Target, a DUF1488 family protein from Rheinheimera: MINGITLTAQEALQQFSLPQLIGRKCVVVAQAYGNGSVDMVFGEIADPAACEIDEEKTAALFVEYQANDDWHIVDLEADAPLVLLEETA

Starting antibody Fv: VH: EVQLVESGGGLVQPGGSLRLSCVASGLTVSRSDMSWVRQAPGKGLEWVSAIRRRGDNTYYSDSVKGRFTISRDSSMNTLYLQMDSLRVEDTAVYFCARMNEVQSSSRPGFSYYIRYWGQGTLVTVSS VL: QSVVTQPPSVSAAPGQKVTISCSGGSFNIGGNTVSWYQQLPGTAPKLLIYDNSKRRSGIPDRFSGSKSGTSATLDITGLQTGDEADYYCGTYDGSSRSFVFGGGTKLTVL

Modelled complex:
Amino acid sequence: MINGITLTAQEALQQFSLPQLIGRKCVVVAQAYGNGSVDMVFGEIADPAACEIDEEKTAALFVEYQANDDWHIVDLEADAPLVLLEETA
Amino acid sequence: EVQLVESGGGLVQPGGSLRLSCVASGLTVSRSDMSWVRQAPGKGLEWVSAIRRRGDNTYYSDSVKGRFTISRDSSMNTLYLQMDSLRVEDTAVYFCARMNEVQSSSRPGFSYYIRYWGQGTLVTVSS
Amino acid sequence: QSVVTQPPSVSAAPGQKVTISCSGGSFNIGGNTVSWYQQLPGTAPKLLIYDNSKRRSGIPDRFSGSKSGTSATLDITGLQTGDEADYYCGTYDGSSRSFVFGGGTKLTVL
Repeated sequence: MINGITLTAQEALQQFSLPQLIGRKCVVVAQAYGNGSVDMVFGEIADPAACEIDEEKTAALFVEYQANDDWHIVDLEADAPLVLLEETA
Repeated sequence: EVQLVESGGGLVQPGGSLRLSCVASGLTVSRSDMSWVRQAPGKGLEWVSAIRRRGDNTYYSDSVKGRFTISRDSSMNTLYLQMDSLRVEDTAVYFCARMNEVQSSSRPGFSYYIRYWGQGTLVTVSS
Repeated sequence: QSVVTQPPSVSAAPGQKVTISCSGGSFNIGGNTVSWYQQLPGTAPKLLIYDNSKRRSGIPDRFSGSKSGTSATLDITGLQTGDEADYYCGTYDGSSRSFVFGGGTKLTVL
């Protein structure tokens, strides 16, 4: 069983500070397609500075995930949903 | 301020080898998606190679695959392009570039562009 | 060979408007965002527009970009002699899993 909280990126930032969110595991849409389908991924909330994300690239949150031995970054607009997973002890 | 400074270009004969260097400041090469882009005299821009910001993944255009090797040295904050089996058609100005690649949860496709460019270094392959 | 095409040249008088097109397919322009680059004579390219229509900081608003379907455009209004340059579009191409540039457009300001 995976325990988590479904919220928007804006709601996550209202309930937590960015330092509290960085490194938290989450489930997000990584890729939307023009036909309405999406790819969902299991990732971590990224520190934009540590990932060298372009300063002019704006989003509420960024999420990093790994697929096929490669690392990807997803931007989340303020209204983008995510499932913020509970930390396990 | 980000700066990318290439060096190592020059005149070389067909079949020869050359290593280009790109020293970066204001960014961390080992945490950045880096690439090489070339431009033959009087021609357009051609993407050559890339190395991902995290992991060992490297990518090459078909025109150079098997002959060129992209790499980096974190301690020197430097990107390299080892060019072997050079051909006359490899004659070009070679630019060091920092790529930005981001996906979007709400928009189709990759956001993929080059914000930072070096000044370029000229490679001439001629007998 | 680039699968993304641009007109080889365009021209207009100072103060006028030009439109530079960038045409591709569903695996490049149609599926991914477009960026635009200016290359002044003898210099490295510089980013003008990213994410289809967003101007890089410091780029005047007389430069604008848009995308529709598998085509993108760069509009330059109020042309100045200093705008004389080569212009490139660029995008990710999912079929070749590489970045691709358009063939380039030489802008002449008459």

The target site comprised strands at Val29–Ala32, Phe62–Gln66 and Asp70–Asp75, their adjoining loops, and the largely acidic stretch from Ala50 to Thr58. Every structure and binding outcome described here was computed, not measured. Numbering is sequential along each chain.

## Candidate 1

The mutation was heavy-chain Arg107→Ala in CDR-H3, where arginine lay near the like-charged target Lys57. When it came to predicted binding, this candidate was worse than the starting design. Alanine only grazed target Gln31 and Ala32, and heavy-chain Ser104 and Ser105 lost hydrogen bonds to target Asp75. Disturbing the loop may have outweighed any relief from repulsion.

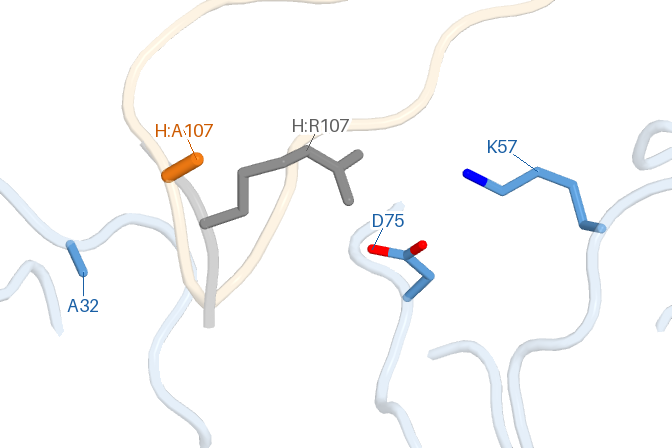
Heavy-chain Arg107→Ala with target Ala32, Lys57 and Asp75, showing the old side chain in gray, the new in orange and target residues in blue. The close-ups each come from a single predicted structure, whose polar contacts are dashed; the discussion ignores those that don't recur across predictions.

## Candidate 2

Heavy-chain Gly55→Thr replaced a CDR-H2 residue with no steady target contact. The mutation strengthened the predicted interaction, and this candidate became the current lead. Threonine merely brushed target Gln66 and Asp69–Trp71, but heavy-chain Arg53 and Tyr59 gained packing on target Trp71 and Asp70, respectively. Replacing flexible glycine may have steadied the loop.

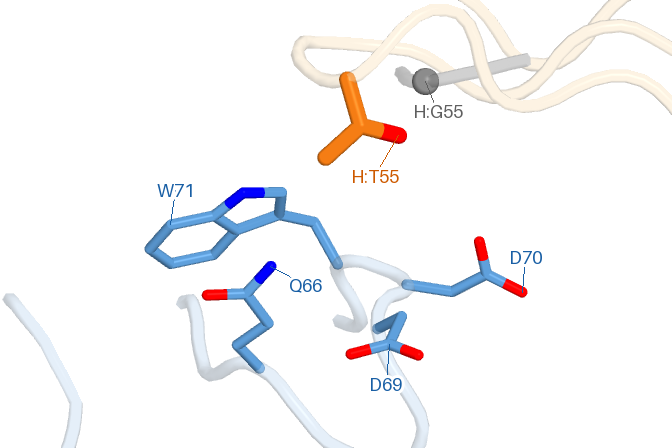
Heavy-chain Gly55→Thr with target Gln66, Asp69, Asp70 and Trp71.

## Candidate 3

Heavy-chain Val29→Ile enlarged a CDR-H1 residue that did not engage the target. The computed change in binding was negligible, and the current lead stood. Isoleucine also made no steady contact, which probably explained the tolerance.

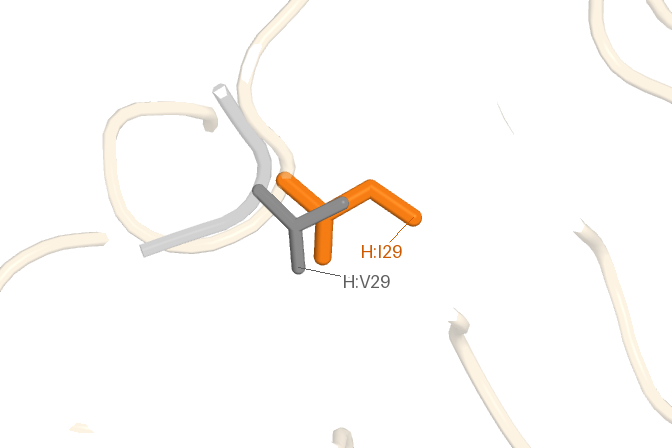
Heavy-chain Val29→Ile, with no target residue close enough to draw.

## Candidate 4

In heavy-chain Arg53→Met + Tyr113→Phe, the CDR-H2 arginine had formed a salt bridge with target Glu64, hydrogen-bonded to the Trp71 backbone and packed on Trp71 and Ile73. The CDR-H3 tyrosine had rested on target Lys57. Here predicted binding fell sharply. The complex could not be modelled reliably, so new contacts were unknown. Losing the salt bridge was a plausible but unisolated cause.

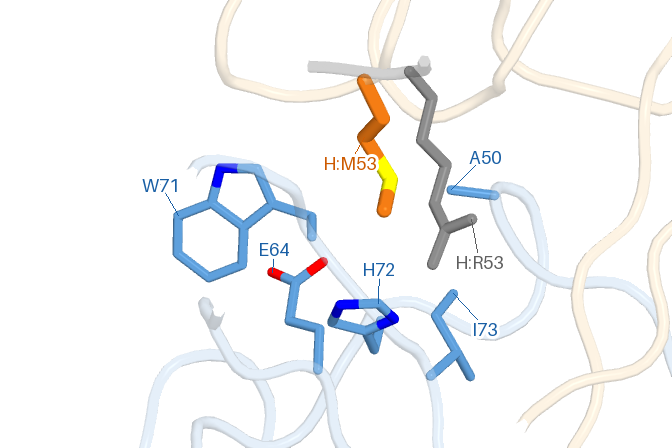
Heavy-chain Arg53→Met with target Glu64, Trp71, His72 and Ile73.

## Candidate 5

Heavy-chain Arg31→Met + Arg54→Asn replaced a CDR-H1 arginine that packed on target Ala50 and hydrogen-bonded to its backbone, and a CDR-H2 arginine that paired with target Glu64 and lay against Trp71. As for modelled binding, it became much worse. Methionine skimmed target Ala50–Glu52, asparagine made no steady contact, and heavy-chain Arg53 also lost its salt bridge. Leaving target Glu64 without either arginine probably contributed.

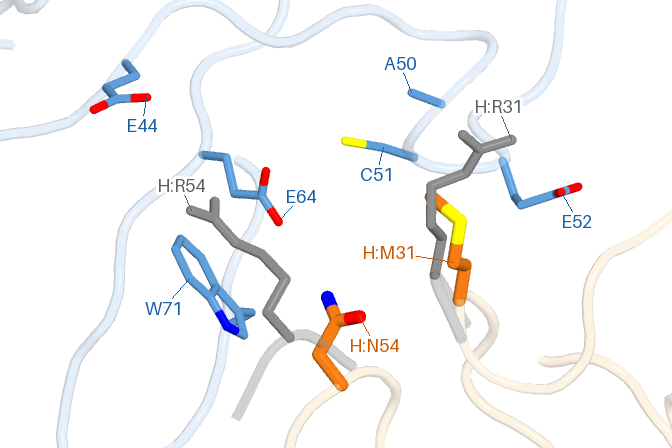
Heavy-chain Arg31→Met + Arg54→Asn with target Ala50, Glu52, Glu64 and Trp71.

## Candidate 6

Before heavy-chain Tyr59→Leu + Gly109→Glu, the CDR-H2 tyrosine hydrogen-bonded to and packed on target Asp70, while the CDR-H3 glycine grazed target Gln31. The pair weakened the predicted interaction. Neither replacement held a steady contact, and heavy-chain Phe110 left target His72. The missing hydroxyl, added negative charge near an acidic surface, or both could have been responsible.

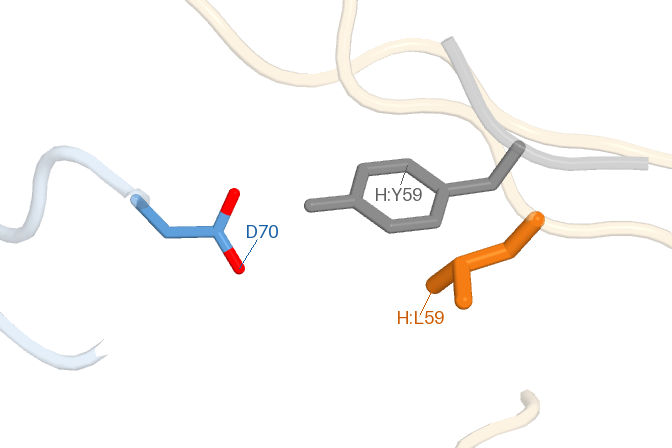
Heavy-chain Tyr59→Leu with target Asp70.

## Candidate 7

This candidate combined heavy-chain Arg54→Tyr + light-chain Arg56→Asn. The former arginine had engaged target Glu64 and Trp71; the latter, in CDR-L2, had brushed target Glu56. The computed change in binding was a large decrease. Light-chain Asn56 remained peripheral, heavy-chain Tyr54 hydrogen-bonded to the target Ala50 backbone, and heavy-chain Arg53 lost target Glu64 and its Trp71 packing. The binder appeared to shift once this charge pairing was gone.

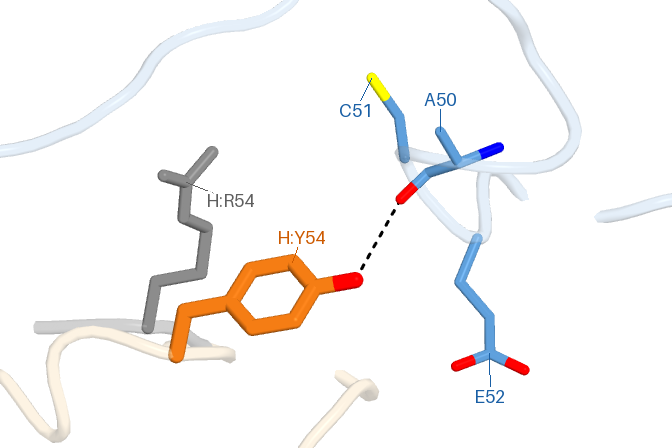
Heavy-chain Arg54→Tyr with target Ala50, Cys51 and Glu52, the old binder laid onto the new pose.

## Candidate 8

Heavy-chain Arg31→Phe + Arg53→Gln replaced the arginines contacting target Ala50 and target Glu64, Trp71 and Ile73, respectively. Here the mutations greatly lowered predicted binding. Phenylalanine only skimmed target Cys51 and Glu52, and glutamine had no steady partner. Together with candidate 4, this suggested that neutral side chains could not stand in for heavy-chain Arg53.

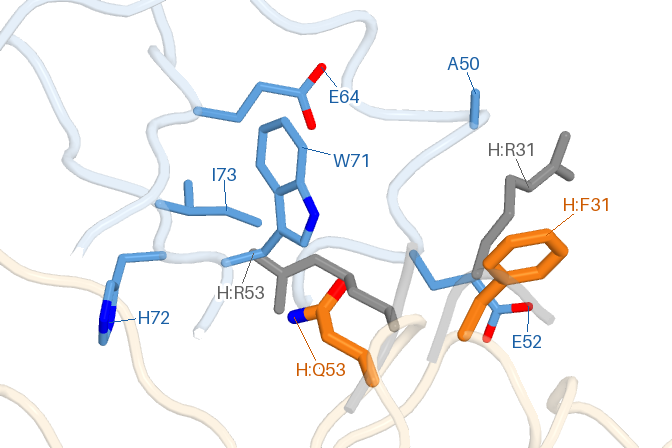
Heavy-chain Arg31→Phe + Arg53→Gln with target Ala50, Glu52, Glu64, Trp71 and Ile73.

## Candidate 9

Heavy-chain Arg31→Pro + Tyr113→Arg changed residues that packed on target Ala50 and Lys57, respectively. In terms of predicted binding, the candidate stayed about level, and the current lead was retained. Proline made no steady contact, while the new arginine formed a salt bridge with target Asp54 but approached the like-charged Lys57. Gains and losses may have cancelled, or heavy-chain Arg31 may have mattered little.

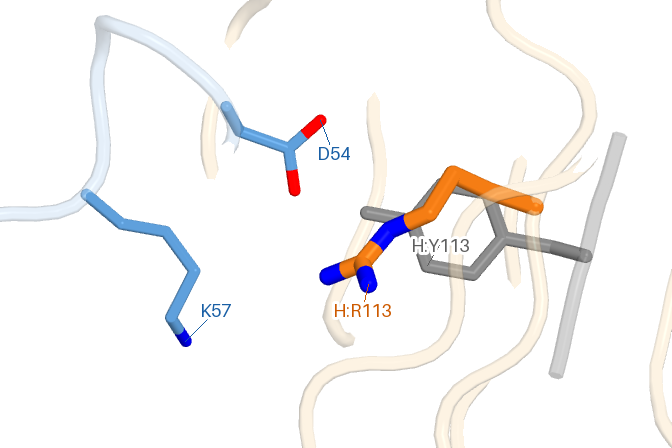
Heavy-chain Tyr113→Arg with target Asp54 and Lys57.

## Candidate 10

In heavy-chain Asn57→Ser + Arg98→Tyr, the CDR-H2 asparagine had hydrogen-bonded to target Asp70 and the Asp69 backbone, and the CDR-H3 arginine had formed a salt bridge with target Glu52. These mutations weakened the modelled interaction. Serine scarcely reached the aspartates, and tyrosine bonded only to the target Glu52 backbone. Shorter reach and lost charge may both have counted.

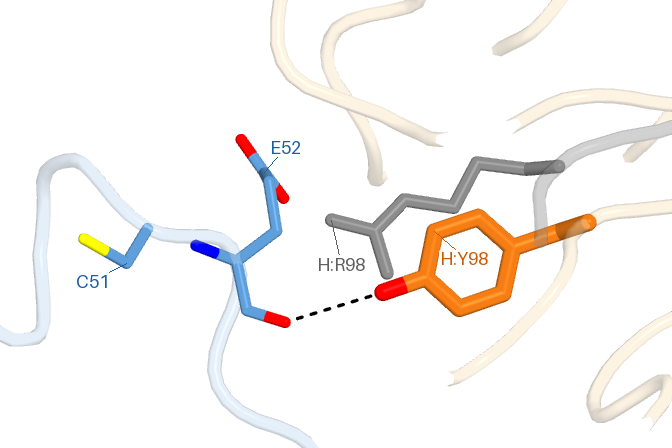
Heavy-chain Arg98→Tyr with target Cys51 and Glu52.

## Candidate 11

Heavy-chain Asn57→Gly + light-chain Arg97→Leu replaced the same asparagine, bonded to target Asp69 and Asp70, and a CDR-L3 arginine that paired with target Asp70 and hydrogen-bonded to the Asn68 backbone. The predicted change in binding was a steep drop. Neither new residue engaged the target. Heavy-chain Thr55 gained a bond to the target Asp69 backbone, apparently too little to replace the polar partners of this acidic turn.

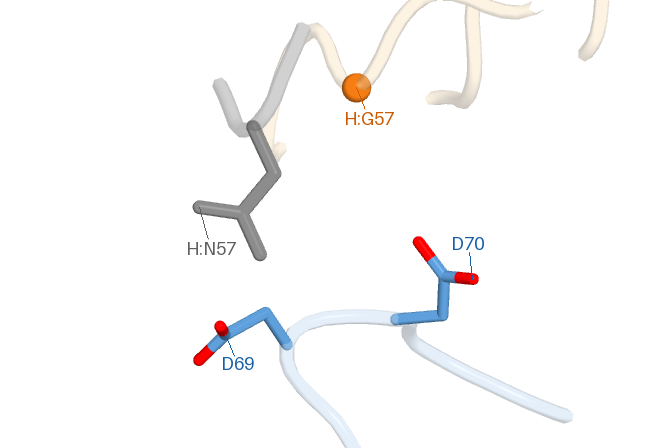
Heavy-chain Asn57→Gly with target Asp69 and Asp70.

## Candidate 12

Heavy-chain Ser105→Met lengthened a CDR-H3 residue that lightly touched target Val29–Gln31 and Val74. Here computed binding held roughly steady, and the mutation was not adopted. Methionine packed on target Val29, but heavy-chain Tyr59 lost its packing on target Asp70, possibly offsetting a modest hydrophobic gain.

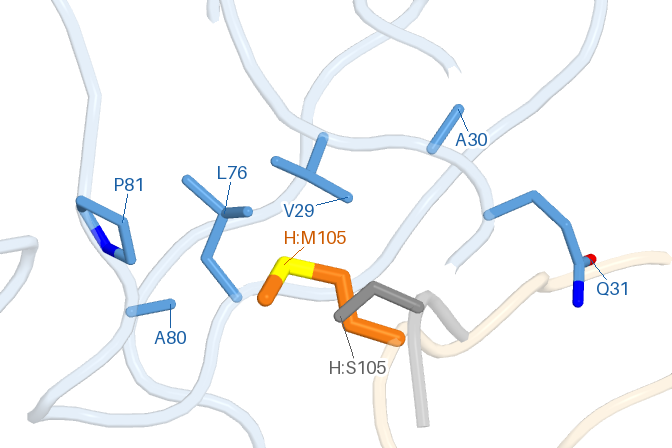
Heavy-chain Ser105→Met with target Val29, Gln31, Ala80 and Pro81.

## Candidate 13

Heavy-chain Thr55→Tyr + light-chain Arg56→Ser altered residues that grazed target Gln66 and Asp69–Trp71, and target Glu56, respectively. With this pair, predicted binding got worse. Serine stayed peripheral, while tyrosine packed on target Gln66 and Trp71 and hydrogen-bonded to the latter. However, heavy-chain Arg53 lost target Trp71 and heavy-chain Asn57 lost its bond to target Asp70, suggesting that the ring displaced useful neighbours.

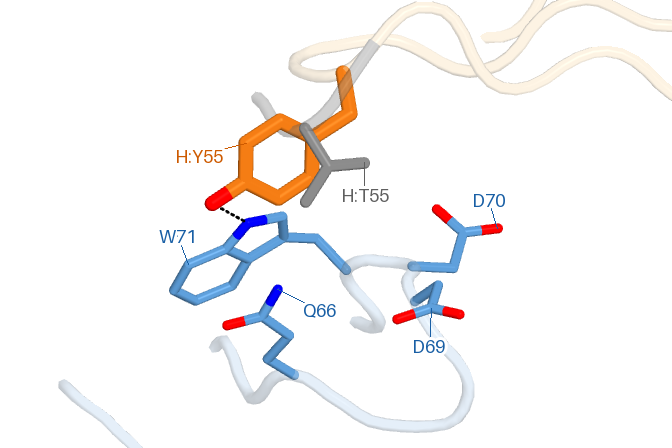
Heavy-chain Thr55→Tyr with target Gln66, Asp69, Asp70 and Trp71.

## Candidate 14

In heavy-chain Val102→Arg + Phe110→Trp, both in CDR-H3, valine had packed on target Lys57, Phe62, Ile73 and Asp75, and phenylalanine on target His72. The pair strengthened the predicted interaction and gave the new current lead. Arginine kept packing on target Ile73 and Asp75 and added a salt bridge to Asp75, while tryptophan retained His72. Heavy-chain Gln103 and Ser104 gained contacts with target Ala30. Charge pairing and a broader ring could each have helped.

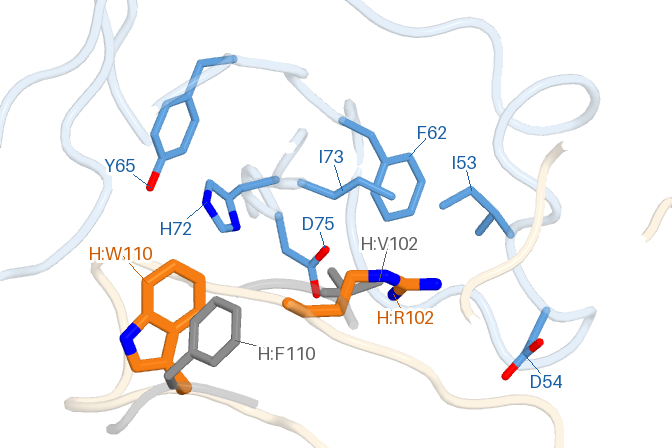
Heavy-chain Val102→Arg + Phe110→Trp with target Ile53, His72, Ile73 and Asp75.

## Candidate 15

Heavy-chain Ser105→Met + Tyr112→Leu changed a serine that now packed on target Val29 and a CDR-H3 tyrosine without steady target contact. The computed change in binding was an increase, making this the current lead. Methionine covered the nonpolar target residues Val29, Ala80 and Pro81, whereas leucine made no steady contact. Since Ser105→Met alone had been neutral earlier, its wider packing may have depended on Leu112 or the preceding CDR-H3 mutations.

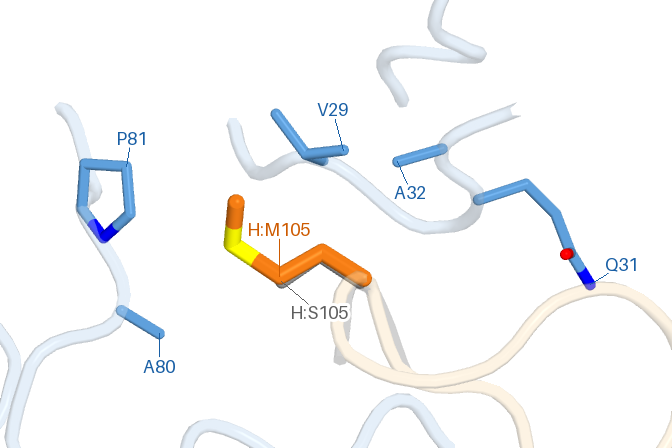
Heavy-chain Ser105→Met with target Val29, Ala80 and Pro81.

## Candidate 16

In heavy-chain Glu101→Met + light-chain Ser57→Tyr, the CDR-H3 glutamate had hydrogen-bonded to and packed on target His72, and the CDR-L2 serine had brushed target Glu56. Here predicted binding was about unchanged, and the current lead stood. Methionine only grazed target Ile73, while the tyrosine backbone hydrogen-bonded to target Glu56, perhaps compensating.

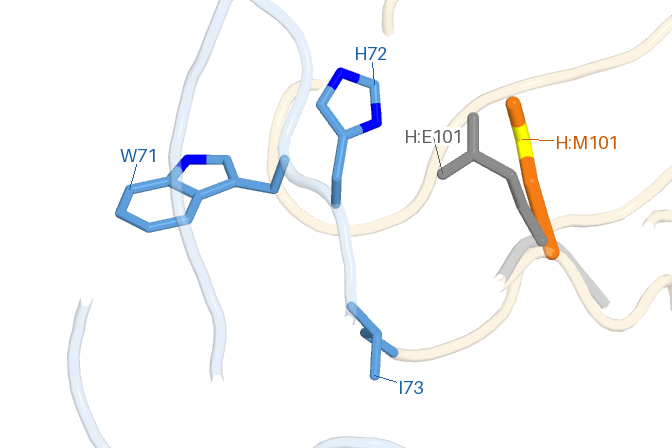
Heavy-chain Glu101→Met with target Trp71, His72 and Ile73.

## Final design and target preferences

Candidate 15 was the best overall: VH: EVQLVESGGGLVQPGGSLRLSCVASGLTVSRSDMSWVRQAPGKGLEWVSAIRRRTDNTYYSDSVKGRFTISRDSSMNTLYLQMDSLRVEDTAVYFCARMNERQSMSRPGWSLYIRYWGQGTLVTVSS VL: QSVVTQPPSVSAAPGQKVTISCSGGSFNIGGNTVSWYQQLPGTAPKLLIYDNSKRRSGIPDRFSGSKSGTSATLDITGLQTGDEADYYCGTYDGSSRSFVFGGGTKLTVL

It carried heavy-chain Gly55→Thr + Val102→Arg + Ser105→Met + Phe110→Trp + Tyr112→Leu. Its interface was modelled with confidence, and its predicted binding was far better than at the start.

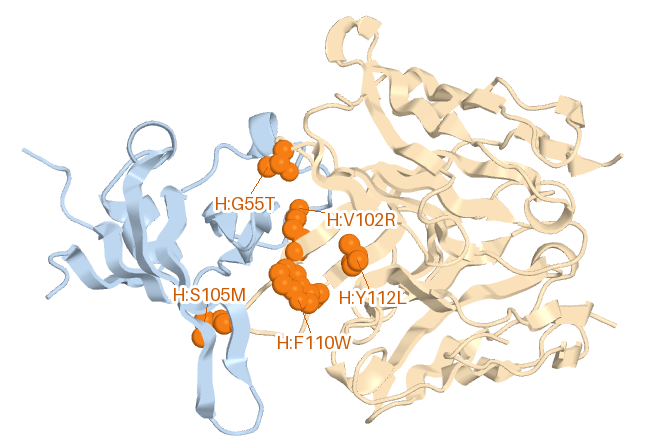
The final complex, with the target in pale blue, the binder in pale orange and mutated side chains as orange spheres.

The predictions favored positive and hydrogen-bonding side chains against the target's acidic residues, although paired mutations often left individual contributions uncertain. Heavy-chain Arg53 and Arg54 served target Glu64 and Trp71, and heavy-chain Arg52, Asn57 and Tyr59 held the turn around target Asp70. Small threonine suited heavy-chain position 55.

In CDR-H3, the favored design placed Arg98 against target Glu52, Arg102 against target Asp75, Arg115 against target Asp54, an aromatic residue at 110 against target His72, and a long nonpolar residue at 105 over target Val29, Ala80 and Pro81. Heavy-chain Gln103 and Ser104 added backbone hydrogen bonds to the target strands.

Above all, the predictions argued against replacing heavy-chain Arg53 or Arg54 with neutral residues and against stripping polar partners from target Asp69 and Asp70. They also disfavored alanine at heavy-chain position 107 and, less certainly, a bulky ring at position 55.